Interviewer: The target is an HTH marR-type domain-containing protein from Candidatus Thorarchaeota, possibly one domain of it. The binder is a nanobody, numbered straight along its chain rather than by an antibody scheme.
Target sequence: MAFQLPGSALVVLRSLARSGPMSPKEITSTTKLPPRTVSSAIKRLSRLRLLRRVPDLQDMRKCLYGPNLEVAKEMVTKYGSDSMVAVQLSLILAVR
Starting nanobody: QVQLQESGGGLVQAGGSLRLSCAASGRTFRIAAMGWFRQAPGKEREFVATIYAGFPFTYYTDSVKGRFTISRDNAKNTVYLQMNSLKPDDTAVYYCAAAFDLGSDPRDREPKVYWGQGTQVTVSS

Co-folded model of the target and the binder:
């Protein structure tokens, strides 16, 4: 089976690329995914280094997650532009 | 380490405009967000606006929405705060802040947020 992101991880990553950095609660609210699904997606994306964490300047007790676009570009190169994961990530990189 | 230098403050009449600048130097590759805070005499420092690296996403406190605009010049590692329709209640010392990418290592003891020295904005009625 060719390497690819799970659908829920892709939904989360796309939401972050479109809407900007969000807390897990905001990701849950925005994607309408179950909270445990969001938590699992964040863990998966973090292990792949596809997320970055940043303090929330509006509430510095919280952290926000945003996409790590440099790692996404590296993965497209690593797996080749015609691989399944590269296609998924290329669509994320095109979101503006 | 990151150093932040604010400029552009001053005295202006109500209804006027000012543009603040904040130039970052040092380990700027670590900066994931920059923003502006302000502190009026006798009050706590409050959030004004933030902008995130790599994206055109901006956020504002409610009292400045529609009047203030934060923007960034990535080539100069500089953020700006355009302040229009200024009111006496906007009088404060304005501080630039930069938040680092937290990374994955919880033992990293570098400060998570860096602050500038502040620039005074005074709005006369």
């Amino acid at each position: 089976m060719a390497f690819q992101l799970p659908g829920s991880a892709l939904v989360v990553l796309r939401s972050l690329a479109r809407s900007g950095p969000m807390s897990p609660k905001e990701i849950t609210s925005t994607t309408k995914l179950p909270p445990r699904t969001v938590s699992s997606a964040i863990k998966r994306l973090s292990r792949l280094r596809l997320l970055r964490r940043v303090p929330d300047l509006q509430d510095m007790r919280k952290c926000l997650y945003g996409p790590n676009l440099e790692v996404a570009k590296e993965m497209v190169t690593k797996y080749g532009s015609d691989s399944m994961v590269a296609v998924q990530l290329s669509l994320i990189l095109a979101v503006r | 380490q990151v150093q932040l230098q604010e400029s552009g403050g001053g005295l202006v009449q109500a209804g006027g405009s000012l543009r603040l600048s904040c130039a970052a130097s040092g380990r700027t590759f670590r900066i994931a967000a920059m923003g502006w805070f302000r502190q009026a005499p006798g009050k706590e420092r409050e959030f004004v606006a933030t902008i995130y690296a790599g994206f055109p996403f901006t956020y504002y406190t409610d009292s400045v929405k529609g009047r203030f605009t934060i923007s960034r010049d990535n080539a100069k590692n500089t953020v700006y705060l355009q302040m229009n329709s200024l009111k006496p209640d906007d009088t404060a010392v304005y501080y630039c802040a930069a938040a680092f990418d937290l990374g994955s290592d919880p033992r990293d003891r570098e400060p998570k947020v860096y602050w500038g020295q502040g620039t005074q904005v005074t709005v006369s009625s």
What does the site look like?

Designer: It joins helix residues L16 to S19 and L69, strand residues R52 to P55, C63, G66 and P67, and loop residues including G20, P21, L57 and M60. So it is greasy patches beside positive arginines. In the starting binder, F37, F47, V113 and W115 cover L57, Q58 and M60, CDR2 reaches P21 and the helix, and CDR3 lies along R52 to P55. Structures and outcomes alike are computed, not measured, so experiments could disagree about binding.

Interviewer: The first candidate pairs two CDR3 swaps, A99V and L102H. What do the old residues do?

Designer: A99 sits against the target's P55 and L57. L102 covers R53, V54, P55 and C63 and pairs backbone to backbone with R53. The candidate is predicted to bind far worse, so the start remains the running best. The model finds no dependable placement for either new residue. Polar histidine probably suits that greasy pocket poorly, though the pair can't be separated.

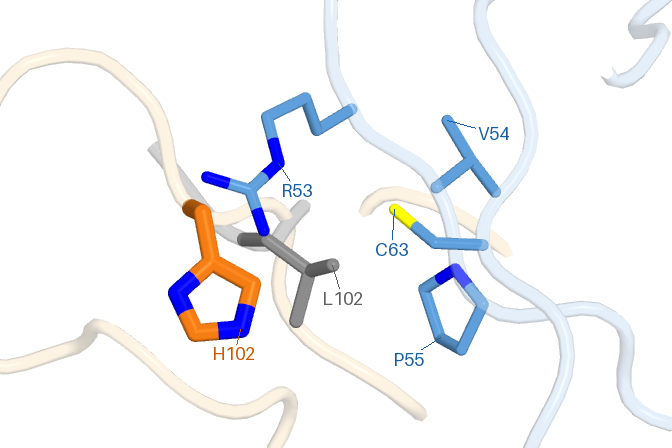
Close-up of L102H, with the old side chain in gray, the new one in orange and target residues R53, V54, P55 and C63 in blue. Each close-up shows one of several predicted models, with close polar atoms joined by dashes; the text follows the consensus of the predictions, so the two can differ.

Interviewer: Next is A99R alone, at that same small alanine.

Designer: The starting A99 touches P55 and L57. This swap is predicted to diminish binding by a large margin, and the start stands. Again no trustworthy pose emerges. A long, charged side chain is likely too big, and too polar, for a spot beside proline and leucine.

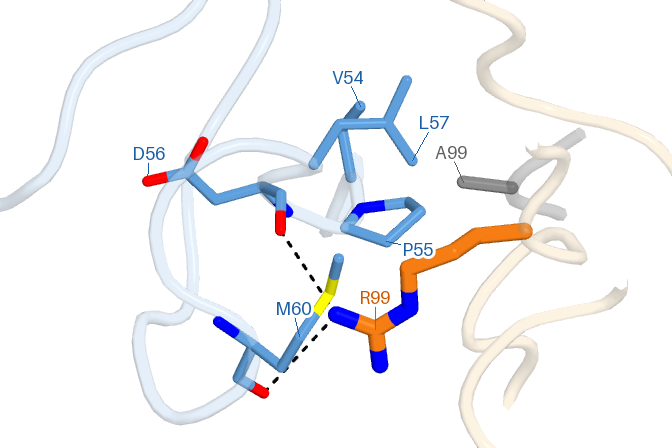
Close-up of A99R near target residues V54, P55, D56, L57 and M60.

Interviewer: Then two CDR2 swaps together, F55Y and Y59L.

Designer: F55 leans on P67 and L69, while Y59 hydrogen-bonds to the backbone of S19. The candidate is predicted to bind about as well as the start, which is kept. Y55 adds contacts with G20 and P21, but L59 loses the hydrogen bond and only grazes Q58. Gains and losses may simply offset each other.

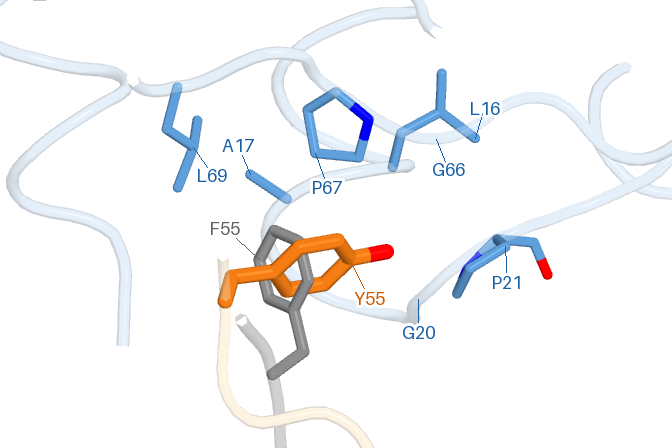
Close-up of F55Y with target residues L16, A17, G20, P21, G66, P67 and L69.

Interviewer: Now A33L in CDR1 with P56Y in CDR2. What is there beforehand?

Designer: Little: A33 only skims V54 and L57, and P56 has no lasting contact. This pair is predicted to boost binding, and both swaps carry forward in a new running best. L33 rests firmly on V54 and L57, Y56 lightly meets R96, and the unchanged Y52 gains contacts with G66 and P67. A larger greasy side chain plausibly suits V54 and L57, but the pair shares the credit.

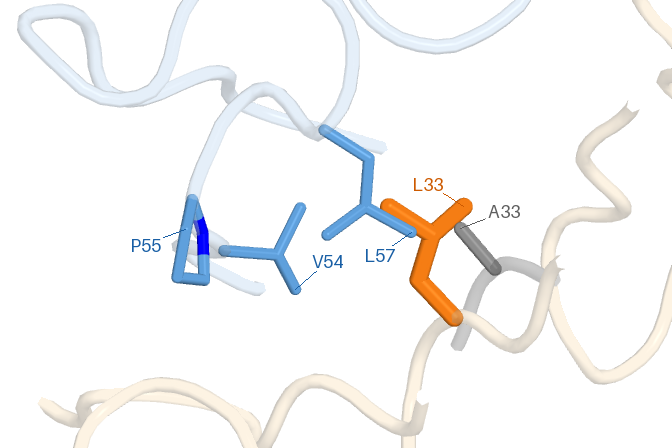
Close-up of A33L with target residues V54, P55 and L57.

Interviewer: Position 33 comes up again, as L33Y. Does a ring work there?

Designer: L33 in the running best covers V54 and L57. With tyrosine, the candidate is predicted to bind worse, so leucine stays. Y33 keeps both contacts and even adds L64, so the contact list doesn't explain the drop. The bulkier, more polar side chain may fit less comfortably.

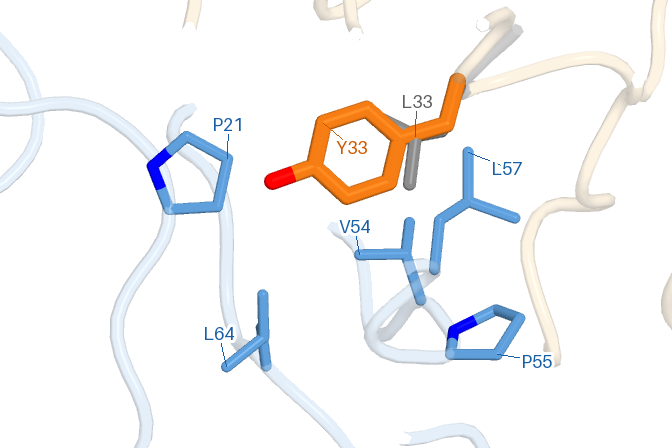
Close-up of L33Y with target residues P21, V54, P55, L57 and L64.

Interviewer: T50S in CDR2 looks tiny. What does T50 touch?

Designer: Only L57, and only lightly. Even so, the swap is predicted to boost binding, and S50 joins L33 and Y56 in the running best. The new serine has the same light contact with L57. Nothing in the contacts accounts for the gain.

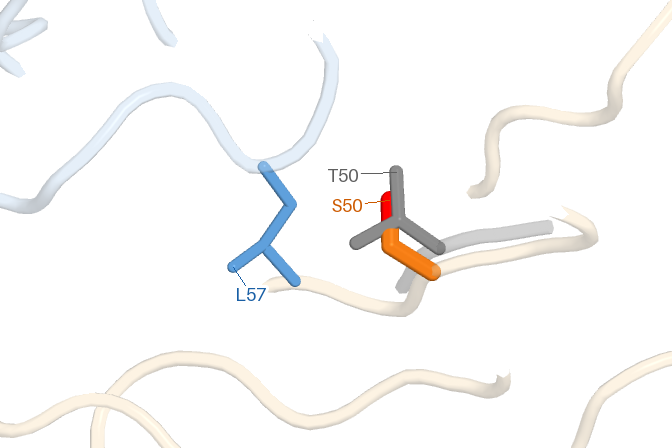
Close-up of T50S beside target residue L57.

Interviewer: What about G103S in CDR3?

Designer: G103 uses its backbone to hydrogen-bond with R53. The candidate is predicted to bind about equally well, so the running best doesn't change. S103 loses that hydrogen bond and lightly meets L51, R52 and R53, and Y52 drops its bond to the backbone of G66. The interface seems to tolerate those losses.

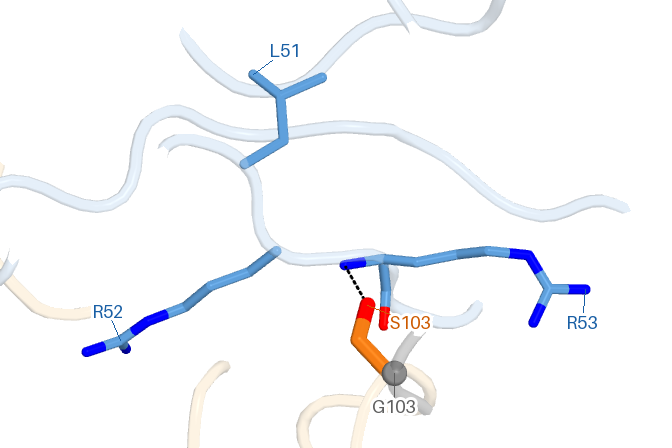
Close-up of G103S with target residues L51, R52 and R53.

Interviewer: Y52 keeps appearing. The next swap is Y52I.

Designer: In the running best, Y52 touches P21, R52, G66 and P67, and its side chain hydrogen-bonds to the backbones of G66 and P67. Replacing it is predicted to diminish binding severely, so Y52 stays. I52 keeps only P21. Isoleucine is greasy but has neither a ring nor a hydroxyl, which likely explains much of the loss.

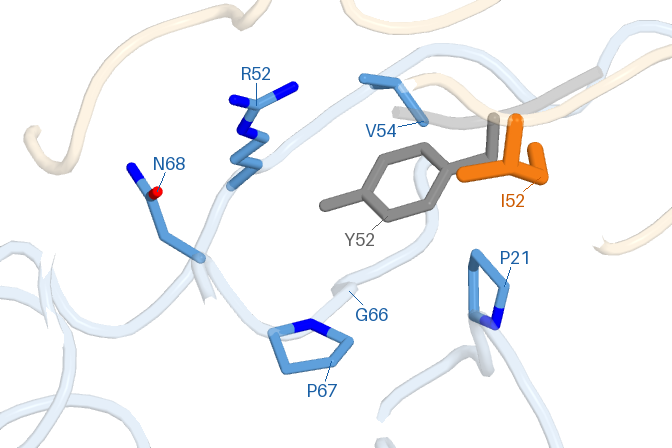
Close-up of Y52I with target residues P21, R52, V54, G66, P67 and N68.

Interviewer: Now an acid goes: D101Y, in CDR3.

Designer: D101 sits against R52 and hydrogen-bonds to the backbone of R53. The candidate is predicted to bind worse, and the running best is retained. Y101 turns to R53, V54, P55 and C63, so it has plenty of contacts. What it lacks is a negative charge beside the positive R52, a plausible reason for the drop.

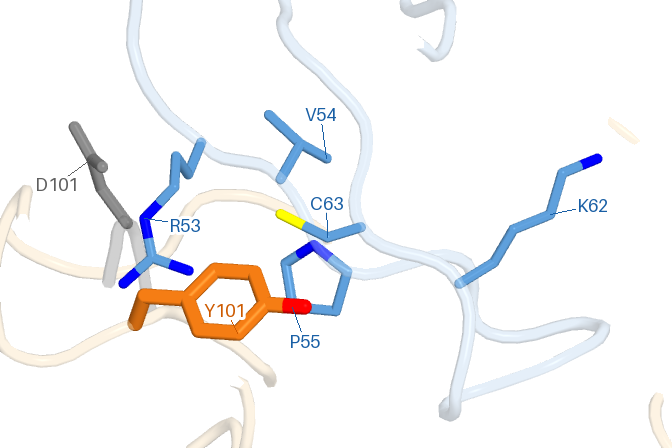
Close-up of D101Y, the old binder laid onto the new pose, with target residues R53, V54, P55, K62 and C63.

Interviewer: F57Y and A99G come together next.

Designer: F57 is a busy CDR2 residue, covering A17, S19, G20, P21, P67 and R96, while A99 touches P55. Predicted binding is level with the running best, which stays. Y57 keeps A17, S19, G20 and P67 and hydrogen-bonds to the backbone of A17; G99 hardly meets P55. Tyrosine keeps the ring and adds a polar group, so it may be compensating for something lost elsewhere.

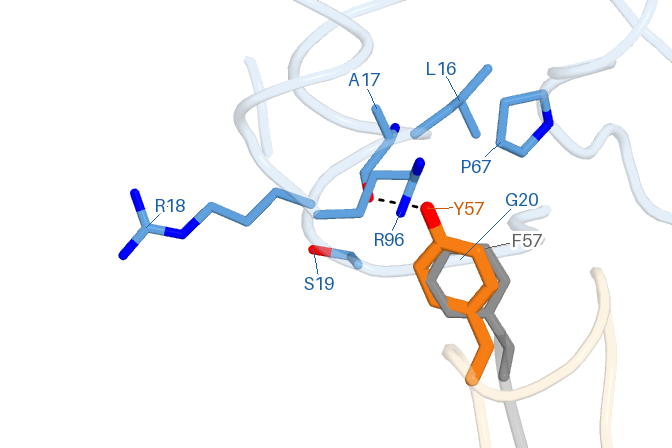
Close-up of F57Y with target residues L16, A17, R18, S19, G20, P67 and R96.

Interviewer: The following candidate has L33W and F57R. Could arginine find a partner?

Designer: The old L33 covers V54 and L57, and F57 has the broad helix-side contacts just described. Arginine does find a partner, a salt bridge with E26, yet the candidate is predicted to bind far worse and is dropped. The binder shifts, W33 moves to P55 and L57, and R57 keeps little besides S19 and P21. Giving up the aromatic surface at 57 probably costs more than one salt bridge returns, though W33 may share the blame.

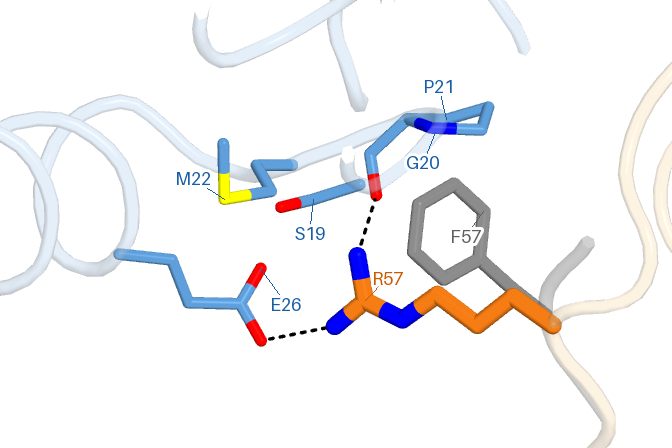
Close-up of F57R, the old binder laid onto the new pose, with target residues S19, G20, P21, M22 and E26.

Interviewer: Y52F with Y56D: one removes a hydroxyl, the other adds a charge.

Designer: Y52 holds P21, R52, G66 and P67, with its two hydrogen bonds; Y56 has no steady contact. The pair is predicted to bind worse, so both tyrosines stay. F52 keeps P21 and R52 and gains V54, but loses G66 and P67, while D56 just reaches R96. Losing the hydroxyl's hydrogen bonds is a likely factor, even with the ring intact.

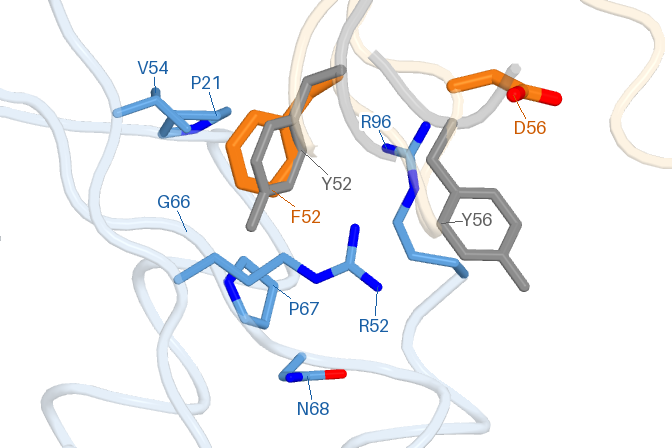
Close-up of Y52F and Y56D with target residues P21, R52, V54, G66, P67, N68 and R96.

Interviewer: And A32L in CDR1 with Y52P?

Designer: A32 only grazes R52 and V54, while Y52 has its usual wide contacts. Together the swaps are predicted to diminish binding greatly, and neither is kept. L32 does settle on R52 and V54, but P52 keeps only P21, the binder shifts, and L33 loses V54. Proline offers neither ring nor hydroxyl, which fits the other losses at 52.

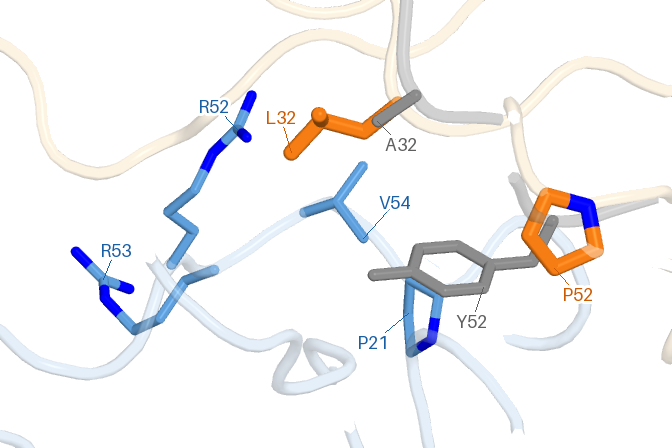
Close-up of Y52P and A32L, the old binder laid onto the new pose, with target residues P21, R52, R53 and V54.

Interviewer: G35L and S104G are next, in CDR1 and CDR3.

Designer: G35 lightly meets L57, and S104 touches nothing steadily. The candidate is predicted to bind far worse, leaving the running best in place. No reliable pose appears, so there are no new contacts to read. Leucine is much larger than glycine and may crowd the spot, but the pair isn't separated.

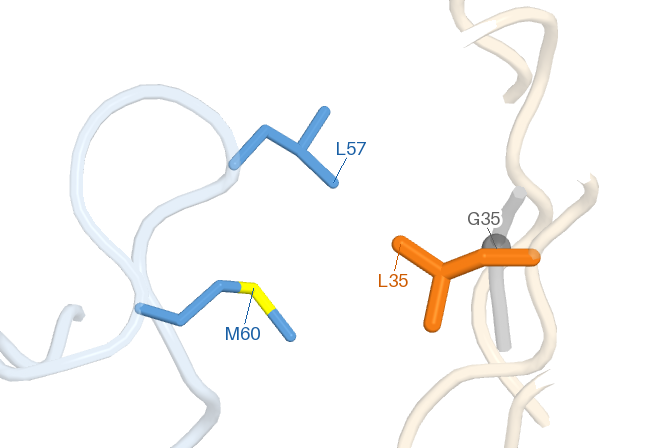
Close-up of G35L with target residues L57 and M60.

Interviewer: D101Y returns, now with G103Q.

Designer: D101 faces R52 and bonds to the backbone of R53; G103 offers R53 its own backbone. This version is also predicted to bind worse, so D101 and G103 remain. Y101 again covers R53, V54, P55 and C63, and Q103 keeps the backbone bond, but L102 loses its backbone pairing with R53. The missing negative charge near R52 is again a reasonable suspect.

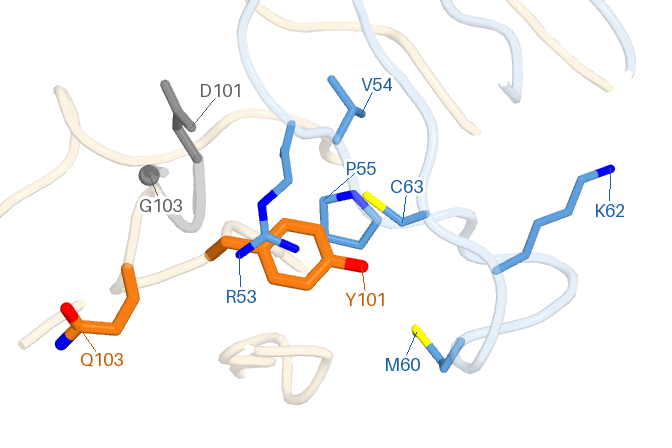
Close-up of D101Y and G103Q, the old binder laid onto the new pose, with target residues R53, V54, P55, M60, K62 and C63.

Interviewer: Then Y56P with F100I. Do those residues matter much?

Designer: Y56 has no steady contact, and F100 only skims R53, V54 and P55. The candidate is predicted to bind about the same, and the running best holds. P56 brushes R96, and I100 skims the same three residues as before. With so little contact at either position, a small effect is unsurprising.

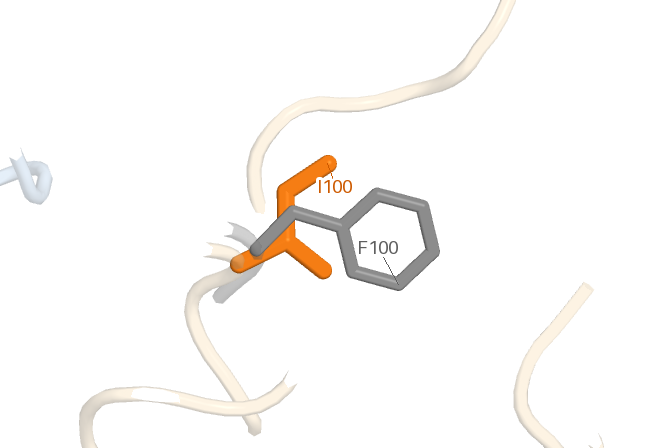
Close-up of F100I, with no target residue near enough to be drawn.

Interviewer: F57Y is back, this time with F55G.

Designer: In the running best, F55 has no steady contact, while F57 covers A17, S19, G20, P21, P67 and R96. This pair is predicted to bind better, and both swaps are carried forward. Y57 keeps all of those but R96 and hydrogen-bonds to the backbone of A17; G55 touches nothing, and Y52 gains a hydrogen bond to R52. The added polar group at 57 may help, but F55G could matter too.

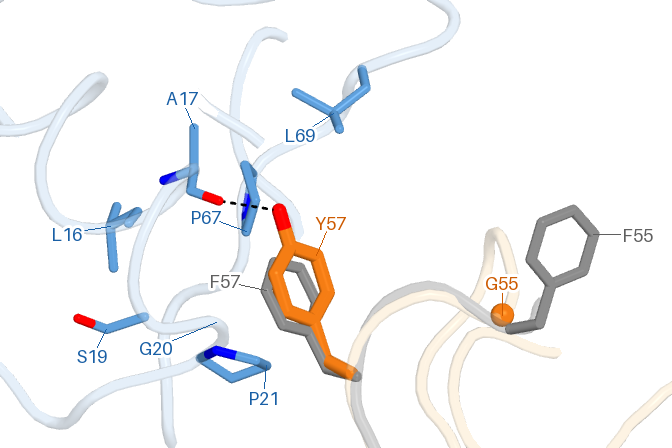
Close-up of F57Y and F55G with target residues L16, A17, S19, G20, P21, P67 and L69.

Interviewer: Where does that leave the design?

Designer: The overall best carries A33L, T50S, F55G, P56Y and F57Y, and is predicted to bind far better than the start.
Final nanobody: QVQLQESGGGLVQAGGSLRLSCAASGRTFRIALMGWFRQAPGKEREFVASIYAGGYYTYYTDSVKGRFTISRDNAKNTVYLQMNSLKPDDTAVYYCAAAFDLGSDPRDREPKVYWGQGTQVTVSS

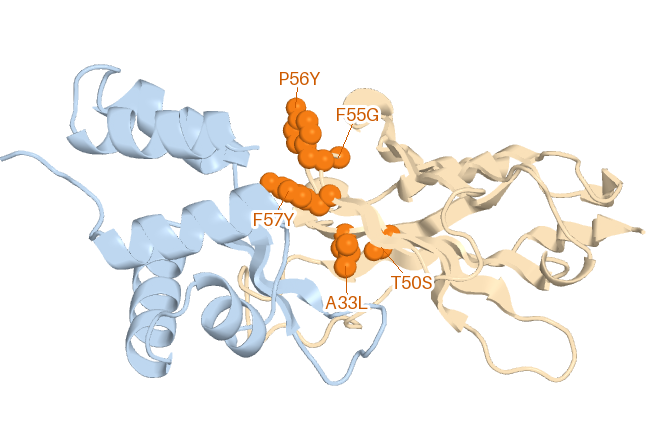
The whole final complex, target in pale blue and binder in pale orange, with the side chains that differ from the start as orange spheres.

Interviewer: So what does this target want from a binder?

Designer: The predictions favor tyrosine at 52 most clearly: isoleucine alone costs a lot, and phenylalanine and proline also lose, though in pairs. They favor an acid at 101 facing R52, since tyrosine there is worse both times. At 57 they favor an aromatic ring over the helix and P21; tyrosine does well in company, while arginine appears only in a poor pair. At 33, leucine suits V54 and L57 better than tyrosine.

Position 99 wants something small, with arginine clearly bad and valine suspect. L102 is best left greasy and G35 small, though each rests on one paired test. Serine at 50 helps for reasons the contacts don't show, while 56, 100 and 103 look more forgiving. Above all, avoid bulk or charge where the binder sits close to P55 and L57, and don't count on one new salt bridge to repay lost aromatic contact.